Designing a minibinder against hemerythrin

The target was a hemerythrin from Rhodospirillales, a member of a family of helical, non-heme iron proteins. The site lay along its helices and neighbouring loops, and the binder was an 85-residue miniprotein that met it with two helices. Every structure and outcome here came from a prediction model, and no binding was measured.

Target sequence: MPLIQWTDDFLIGHTAIDYDHQMLVNITNQVYDMKNAPKVSNAQIGQCMKQLVDYVERHFRREEEIFGATDYPLTDSHKKMHRDLEKVAREIYDLYRREPDLLNFGEVTEFLKRWLLDHILKHDMGYKPYLKG

Starting binder: MSDDEEAKELLAMLTRIMKGEDEFQDYASKEYPNYKKNGSPEDVEEFKEEVQEEYDKMSDAYGNLAKAFIRRMMRRIRRRRRRRR

Computed backbone of the complex, before any changes:
Amino acid sequence: MPLIQWTDDFLIGHTAIDYDHQMLVNITNQVYDMKNAPKVSNAQIGQCMKQLVDYVERHFRREEEIFGATDYPLTDSHKKMHRDLEKVAREIYDLYRREPDLLNFGEVTEFLKRWLLDHILKHDMGYKPYLKG
Amino acid sequence: MSDDEEAKELLAMLTRIMKGEDEFQDYASKEYPNYKKNGSPEDVEEFKEEVQEEYDKMSDAYGNLAKAFIRRMMRRIRRRRRRRR
């Protein structure tokens, strides 16, 4: 069973955002699945975590361009939240790179799910009404 | 409290703050059209400022809990390094 099962309830209704959200779910599930896979190296997991963090940063810039062009009143605050999320995600990746054997991988993946992905999928619904006009 | 229970408690607190943020955004999105329809431009701007202030408070609380979780991870790393010696 995947860590996050995609449902259409997550759809924002914008093609680029919905594609990004599905990709983020897929990458997050891949990081999670590696803990259950035999003979997966720390380097392989670290590379997948790097892909996740890098994709998040690109996604947030696309998202900010999209909702920033609307009457969404929380544009500035939402951008600030994105910077905080990026900083925390990058810090976790750096900790994993330095001390992969000493981190609890289960706690890391659960934190990434709740801090990063649940927030993205649920919190981004706040601007959904503003995209259609 | 065990390390597992501490981690679960911190994650539960993050979840409660996120739920509060979601509820607040839902409130703001329902009330904003009312202010645009019935309020002066000044009323609309005041509403936006109040909404931003509340959102910033929740965002700060969320960030502080995330930092506490990171500090917990660093503390556990330092303990495990000492035990390996």

Each trial mutated the parent, meaning the best binder so far, and was compared with it.

Trial 1 changed glutamine 52 to glutamate in the second helix, where the glutamine hydrogen-bonded to the target's Ser77. The mutant was predicted to bind about as well as the parent, which was kept. Glu52 lost the bond and sat near the target's like-charged Asp76. A new hydrogen bond from binder Gln25 to target Tyr72 may have compensated.

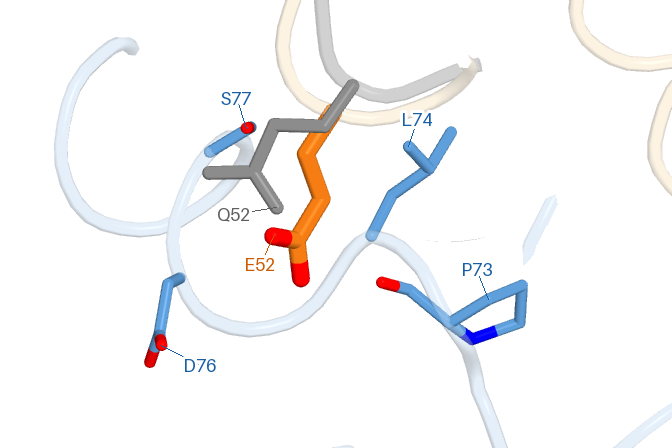
Glutamine 52 to glutamate near the target's Asp76 and Ser77, with the old side chain gray, the new one orange and target residues blue. Each close-up shows one of several predicted models, with close polar atoms joined by dashes; a bond that most other predictions lack is treated as absent in the text.

Trial 2 changed tyrosine 55 to phenylalanine, also in the second helix. The tyrosine rested against the target's Leu74 and Ser77. Grafting this mutation onto the parent improved its predicted grip, and it was carried forward. Phe55 kept those contacts and reached the target's Met81, although binder Tyr62 lost its packing against Met81 and Trp115. A ring without a hydroxyl probably suited this largely nonpolar patch better.

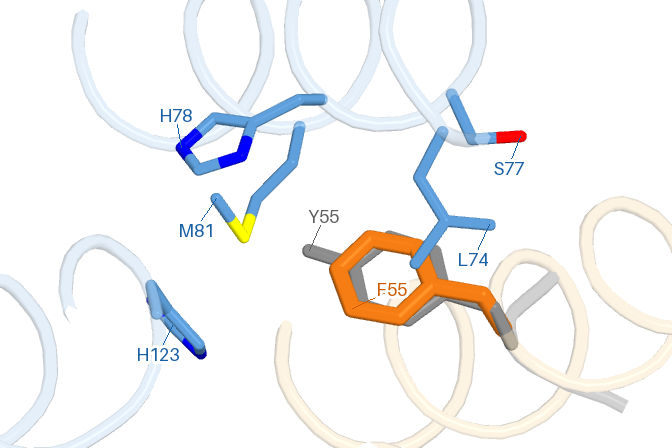
Tyrosine 55 to phenylalanine among the target's Leu74, Ser77, Met81 and His123.

Trial 3 tried glutamine 52 to glutamate on the new parent, where the residue touched the target's Leu74 and hydrogen-bonded through its backbone to Ser77. In silico, affinity was on par with the parent, which stayed. Glu52 gave up those contacts and again lay near Asp76, while binder Gln25 gained a bond to target His123. The position seemed to tolerate an acid without profiting from it.

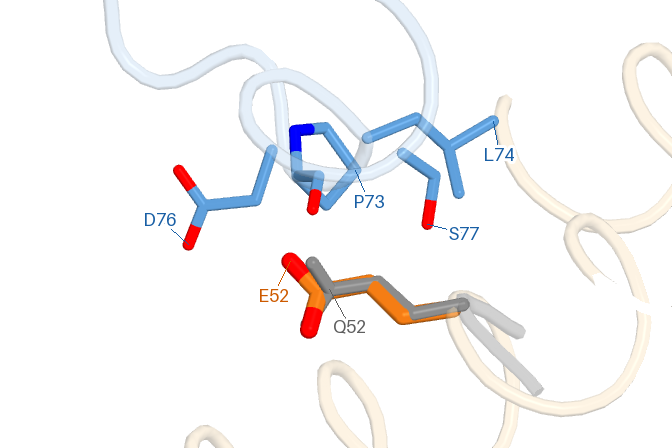
Glutamine 52 to glutamate beside the target's Leu74, Asp76 and Ser77.

Trial 4 combined glutamine 25 to histidine, phenylalanine 55 to aspartate and aspartate 56 to threonine. On the target, Gln25 in the first helix touched Gly126, Phe55 lay against Leu74, Ser77 and Met81, and Asp56 hydrogen-bonded to Ser77. The parent was predicted to remain the better binder by far. The variant could not be placed reliably on the target. Putting a charge in the ring's nonpolar seat was a plausible cause, though this trial did not isolate it.

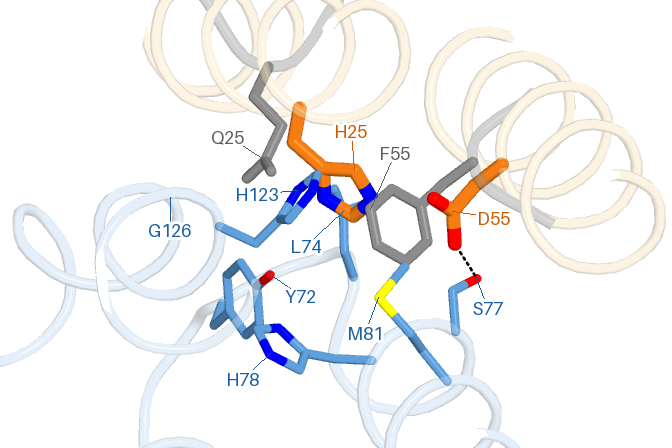
Glutamine 25 to histidine and phenylalanine 55 to aspartate, with the target's Leu74, Met81, His123 and Gly126.

Trial 5 changed lysine 36 to asparagine, isoleucine 70 to tyrosine and arginine 80 to glutamine. Lys36, in the first helix, formed a salt bridge with the target's Asp71. In the second helix, Ile70 touched the target's Val88, Glu91 and Ile92, and Arg80 lay along Leu102 and bonded to its backbone. Against the parent, predicted binding was far worse, with no dependable pose. A lost charge pair, a crowding ring or the shorter residue 80 could each have contributed.

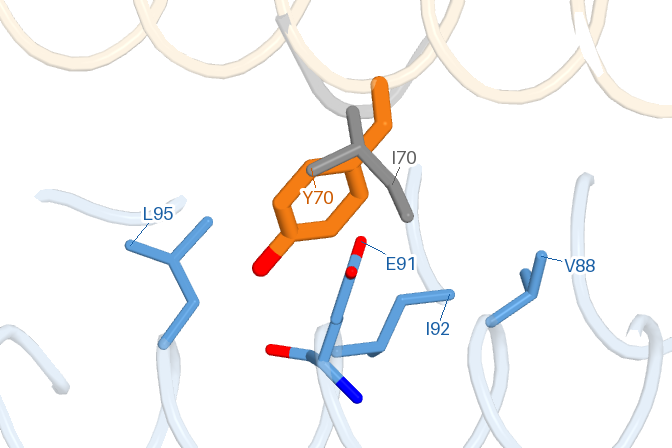
Isoleucine 70 to tyrosine, laid onto the earlier design's pose, near the target's Val88, Glu91, Ile92 and Leu95.

Trial 6 changed aspartate 22 to serine, tyrosine 32 to lysine and aspartate 60 to arginine. The aspartates paired with the target's Lys122 and Lys80, respectively, and Asp60 also lay near its Asp84. Tyr32 hydrogen-bonded to the target's Asp71 and packed against Pro73 and Tyr130. Adding these mutations greatly loosened the parent's predicted grip, and the binding position became uncertain. Removing acids that faced lysines, along with an aromatic contact, may have been too much at once.

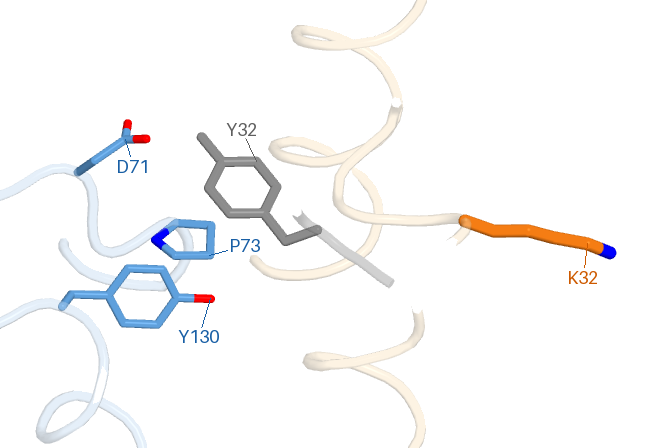
Tyrosine 32 to lysine, laid onto the earlier design's pose, near the target's Asp71, Pro73 and Tyr130.

Trial 7 changed glutamate 21 to aspartate, lysine 48 to methionine and aspartate 56 to tyrosine. The old residues hydrogen-bonded to the target's His123, touched its Pro73 and hydrogen-bonded to its Ser77, respectively. Computed affinity declined relative to the parent. Asp21 kept the bond to His123 but no longer packed there, Met48 added Leu74, and Tyr56 traded Ser77 for Lys80. Binder Tyr32 also let go of target Asp71. The lost polar contacts perhaps outweighed the added packing.

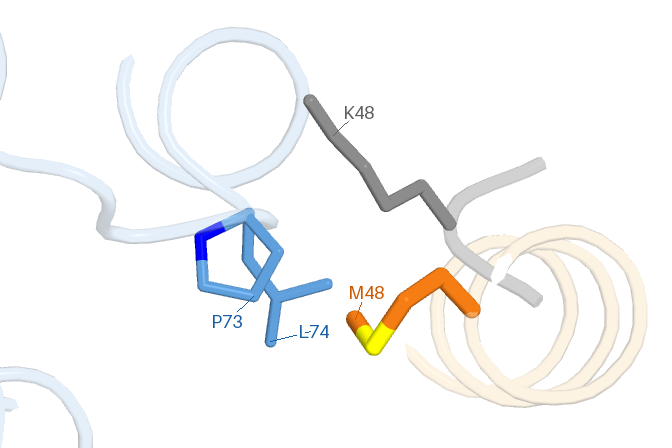
Lysine 48 to methionine beside the target's Pro73 and Leu74.

Trial 8 changed arginine 81 to glutamate, near the end of the second helix. The arginine formed a salt bridge with the target's Glu99 and touched Leu102. With this mutation, the parent was expected to stay far ahead as a binder. No trustworthy pose emerged, probably because reversing the charge turned attraction to Glu99 into repulsion.

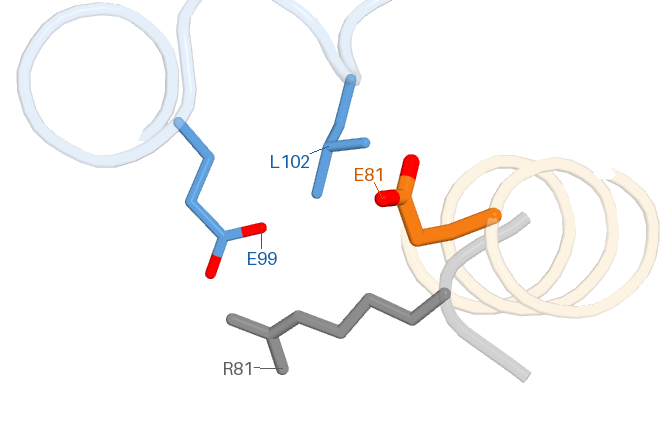
Arginine 81 to glutamate, with the target's Glu99 and Leu102.

Trial 9 changed tyrosine 62 to tryptophan, midway along the second helix. The tyrosine packed against the target's Leu85 and Asp118 and hydrogen-bonded to the latter. The mutant scored as a far weaker predicted binder than the parent and had no convincing placement. Losing the hydroxyl's bond may have mattered in this parent, but there were no new contacts to confirm that.

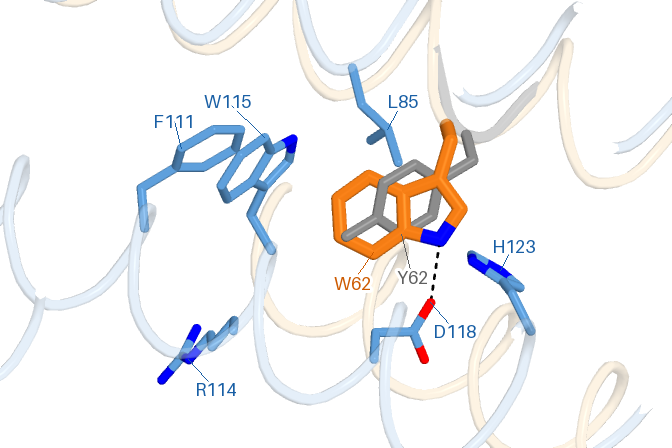
Tyrosine 62 to tryptophan, with the target's Leu85, Phe111, Trp115 and Asp118.

Trial 10 changed glutamate 21 to methionine in the first helix, where the glutamate touched and hydrogen-bonded to the target's His123. Introducing it tightened the predicted grip greatly, and the variant became the parent. Met21 packed against the target's Met81, as did binder Met18, while binder Asp22 and Gln25 took over hydrogen bonding to His123. The likely benefit was nonpolar cover for Met81 without leaving the histidine unpartnered.

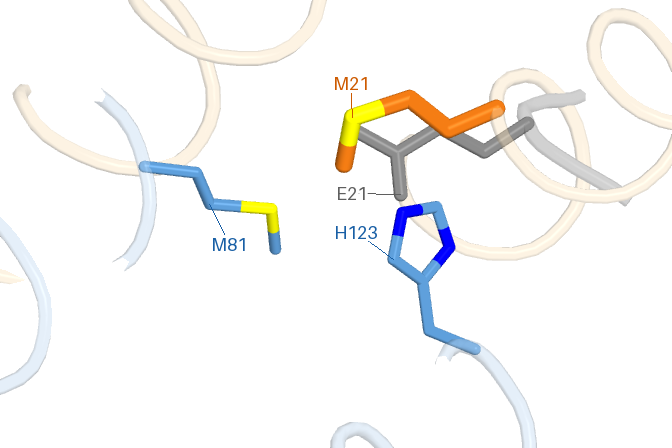
Glutamate 21 to methionine near the target's Met81 and His123.

Trial 11 changed glutamine 25 to serine, serine 29 to tryptophan and serine 59 to threonine. Gln25 hydrogen-bonded to the target's Tyr72 and His123 and touched Leu74 and Gly126. Ser29 only grazed the target's Gly126 and Tyr130, and Ser59 its Met81. Modelled affinity fell far below the parent's. Trp29 reached Pro129 and Tyr130, and Thr59 met Lys80 and Met81, but Ser25 made almost no contact. Binder Tyr32 and Gln52 also lost hydrogen bonds. The added bulk apparently could not replace that polar network.

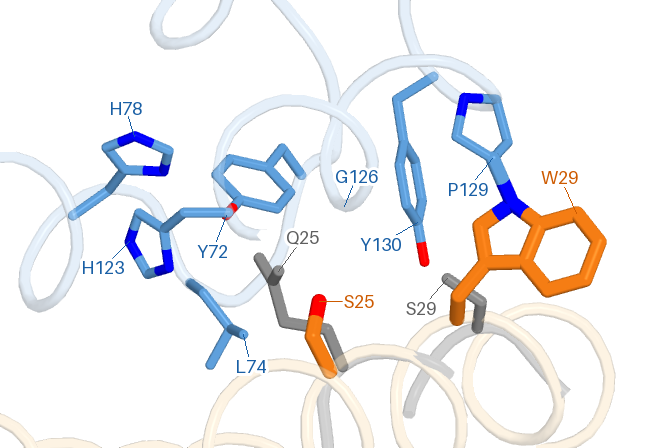
Glutamine 25 to serine and serine 29 to tryptophan, with the target's Tyr72, His123, Pro129 and Tyr130.

Trial 12 combined leucine 11 to phenylalanine, serine 29 to valine and tyrosine 62 to tryptophan. Leu11, in the first helix, packed against the target's Glu110, Phe111 and Arg114. Ser29 brushed its Gly126 and Tyr130, and Tyr62 now only skimmed its Leu85 and Trp115. The variant was predicted to outperform the parent, and all three mutations were carried forward. Phe11 extended to Glu107, Val29 settled against Tyr130, and Trp62 packed against Leu85 and Trp115. Fuller packing probably helped, though no single mutation could be credited. Unlike in trial 9, Tyr62 had no bond to Asp118 to lose, which may explain why tryptophan was accommodated.

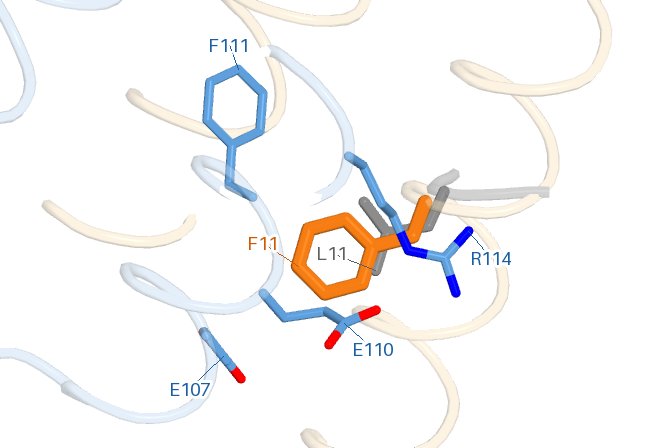
Leucine 11 to phenylalanine beside the target's Glu107, Glu110, Phe111 and Arg114.

Trial 13 changed arginine 78 to leucine in the second helix, where the arginine had no lasting contact with the target. Predicted binding was equivalent to that of the parent, which was retained. The leucine made no steady contact either, consistent with a position outside the interface.

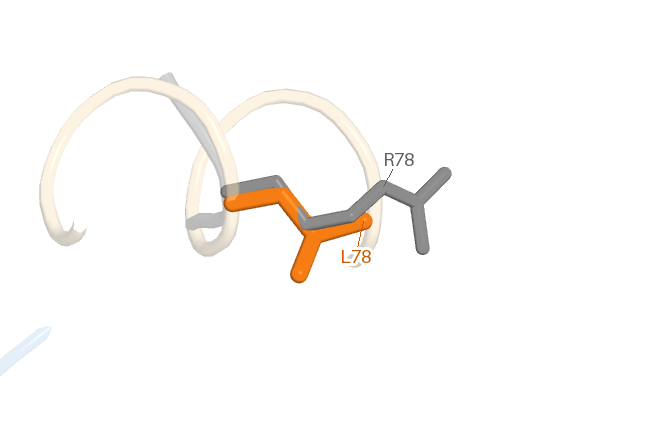
Arginine 78 to leucine, with no target residue close enough to be drawn.

Trial 14 changed phenylalanine 11 to tyrosine, glutamine 25 to lysine and lysine 48 to glutamate. Phe11 lay against the target's Glu107, Glu110, Phe111 and Arg114, Gln25 bonded to its Tyr72 and His123, and Lys48 touched its Pro73. Together these mutations sharply weakened the parent's predicted hold. Tyr11 bonded to the backbone of Glu107, but Lys25 kept only packing contacts and Glu48 lost Pro73. As in trial 11, the hydrogen bonds of binder Gln25 and Tyr32 disappeared, a likely though unisolated cause.

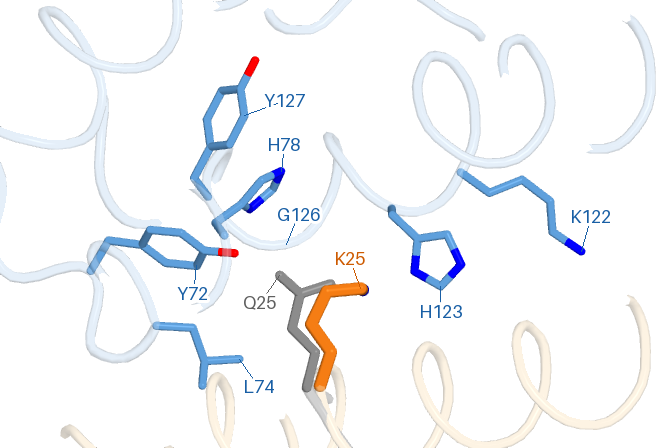
Glutamine 25 to lysine among the target's Tyr72, Leu74, His123 and Gly126.

Trial 15 changed leucine 14 to isoleucine in the first helix, where the leucine packed against the target's Phe111. In silico, affinity was level with the parent, which remained in place. Ile14 kept the contact, suggesting that either aliphatic shape served, although binder Arg76 lost its salt bridge to target Glu107.

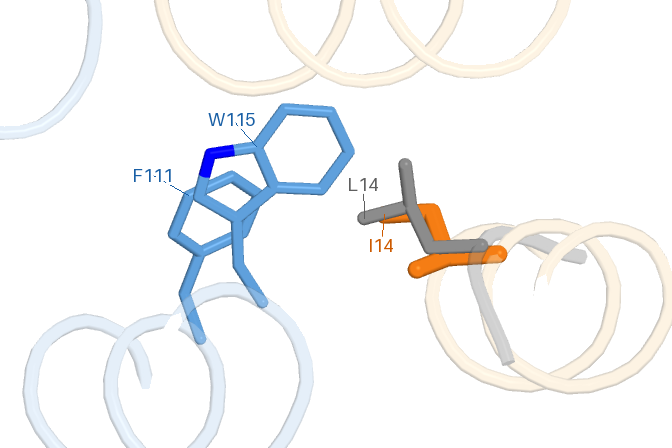
Leucine 14 to isoleucine near the target's Phe111 and Trp115.

Trial 16 changed phenylalanine 55 to aspartate alone. The ring packed against the target's Leu74, Ser77, Met81 and His123. The parent was predicted to be much the better binder. Asp55 hydrogen-bonded to Ser77 but lost the other partners. A small, charged group probably left the nonpolar patch uncovered, which also fitted trial 4.

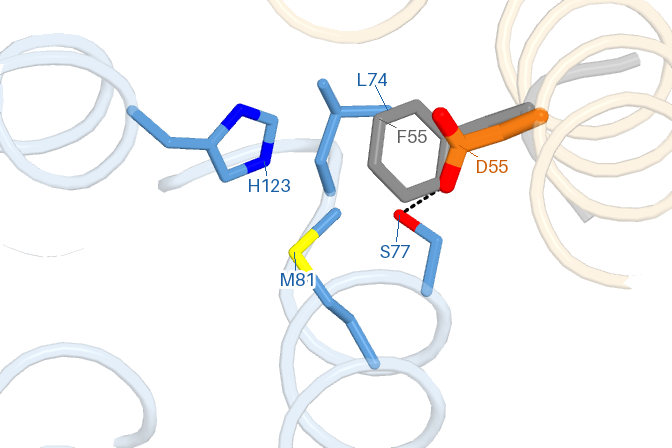
Phenylalanine 55 to aspartate among the target's Leu74, Ser77, Met81 and His123.

The best design overall came from trial 12 and was predicted to bind far better than the start, with a confidently modelled interface. It carried leucine 11 to phenylalanine, glutamate 21 to methionine, serine 29 to valine, tyrosine 55 to phenylalanine and tyrosine 62 to tryptophan.

Final binder: MSDDEEAKELFAMLTRIMKGMDEFQDYAVKEYPNYKKNGSPEDVEEFKEEVQEEFDKMSDAWGNLAKAFIRRMMRRIRRRRRRRR

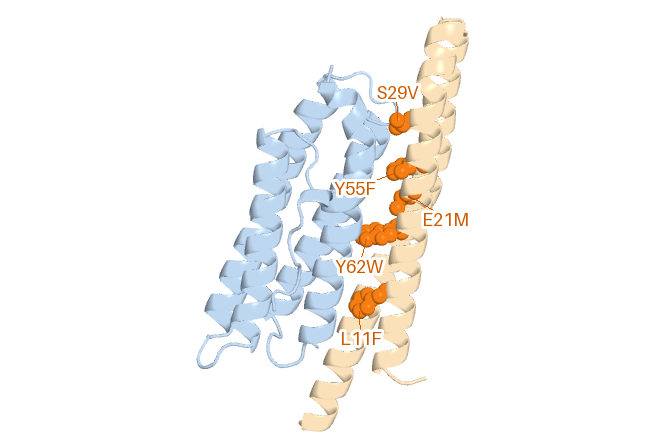
The final complex, with the target pale blue, the binder pale orange and side chains that differ from the start as orange spheres.

The predictions favored nonpolar cover for the target's Leu74 and Met81, best supported by the binder's Phe55 and Met21. Binder Phe11, Val29 and Trp62 were favored as a set, against the target's Phe111, Tyr130 and Trp115, respectively. Polar partners appeared worth keeping: binder Arg81 facing Glu99 and, on evidence from combined mutations only, Gln25 facing Tyr72 and His123 and Tyr32 facing Asp71. Binder positions 14, 52 and 78 tolerated the substitutions tried. The predictions argued against aspartate at 55, glutamate at 81, and tryptophan at 62 on its own while the tyrosine there still bonded to the target's Asp118.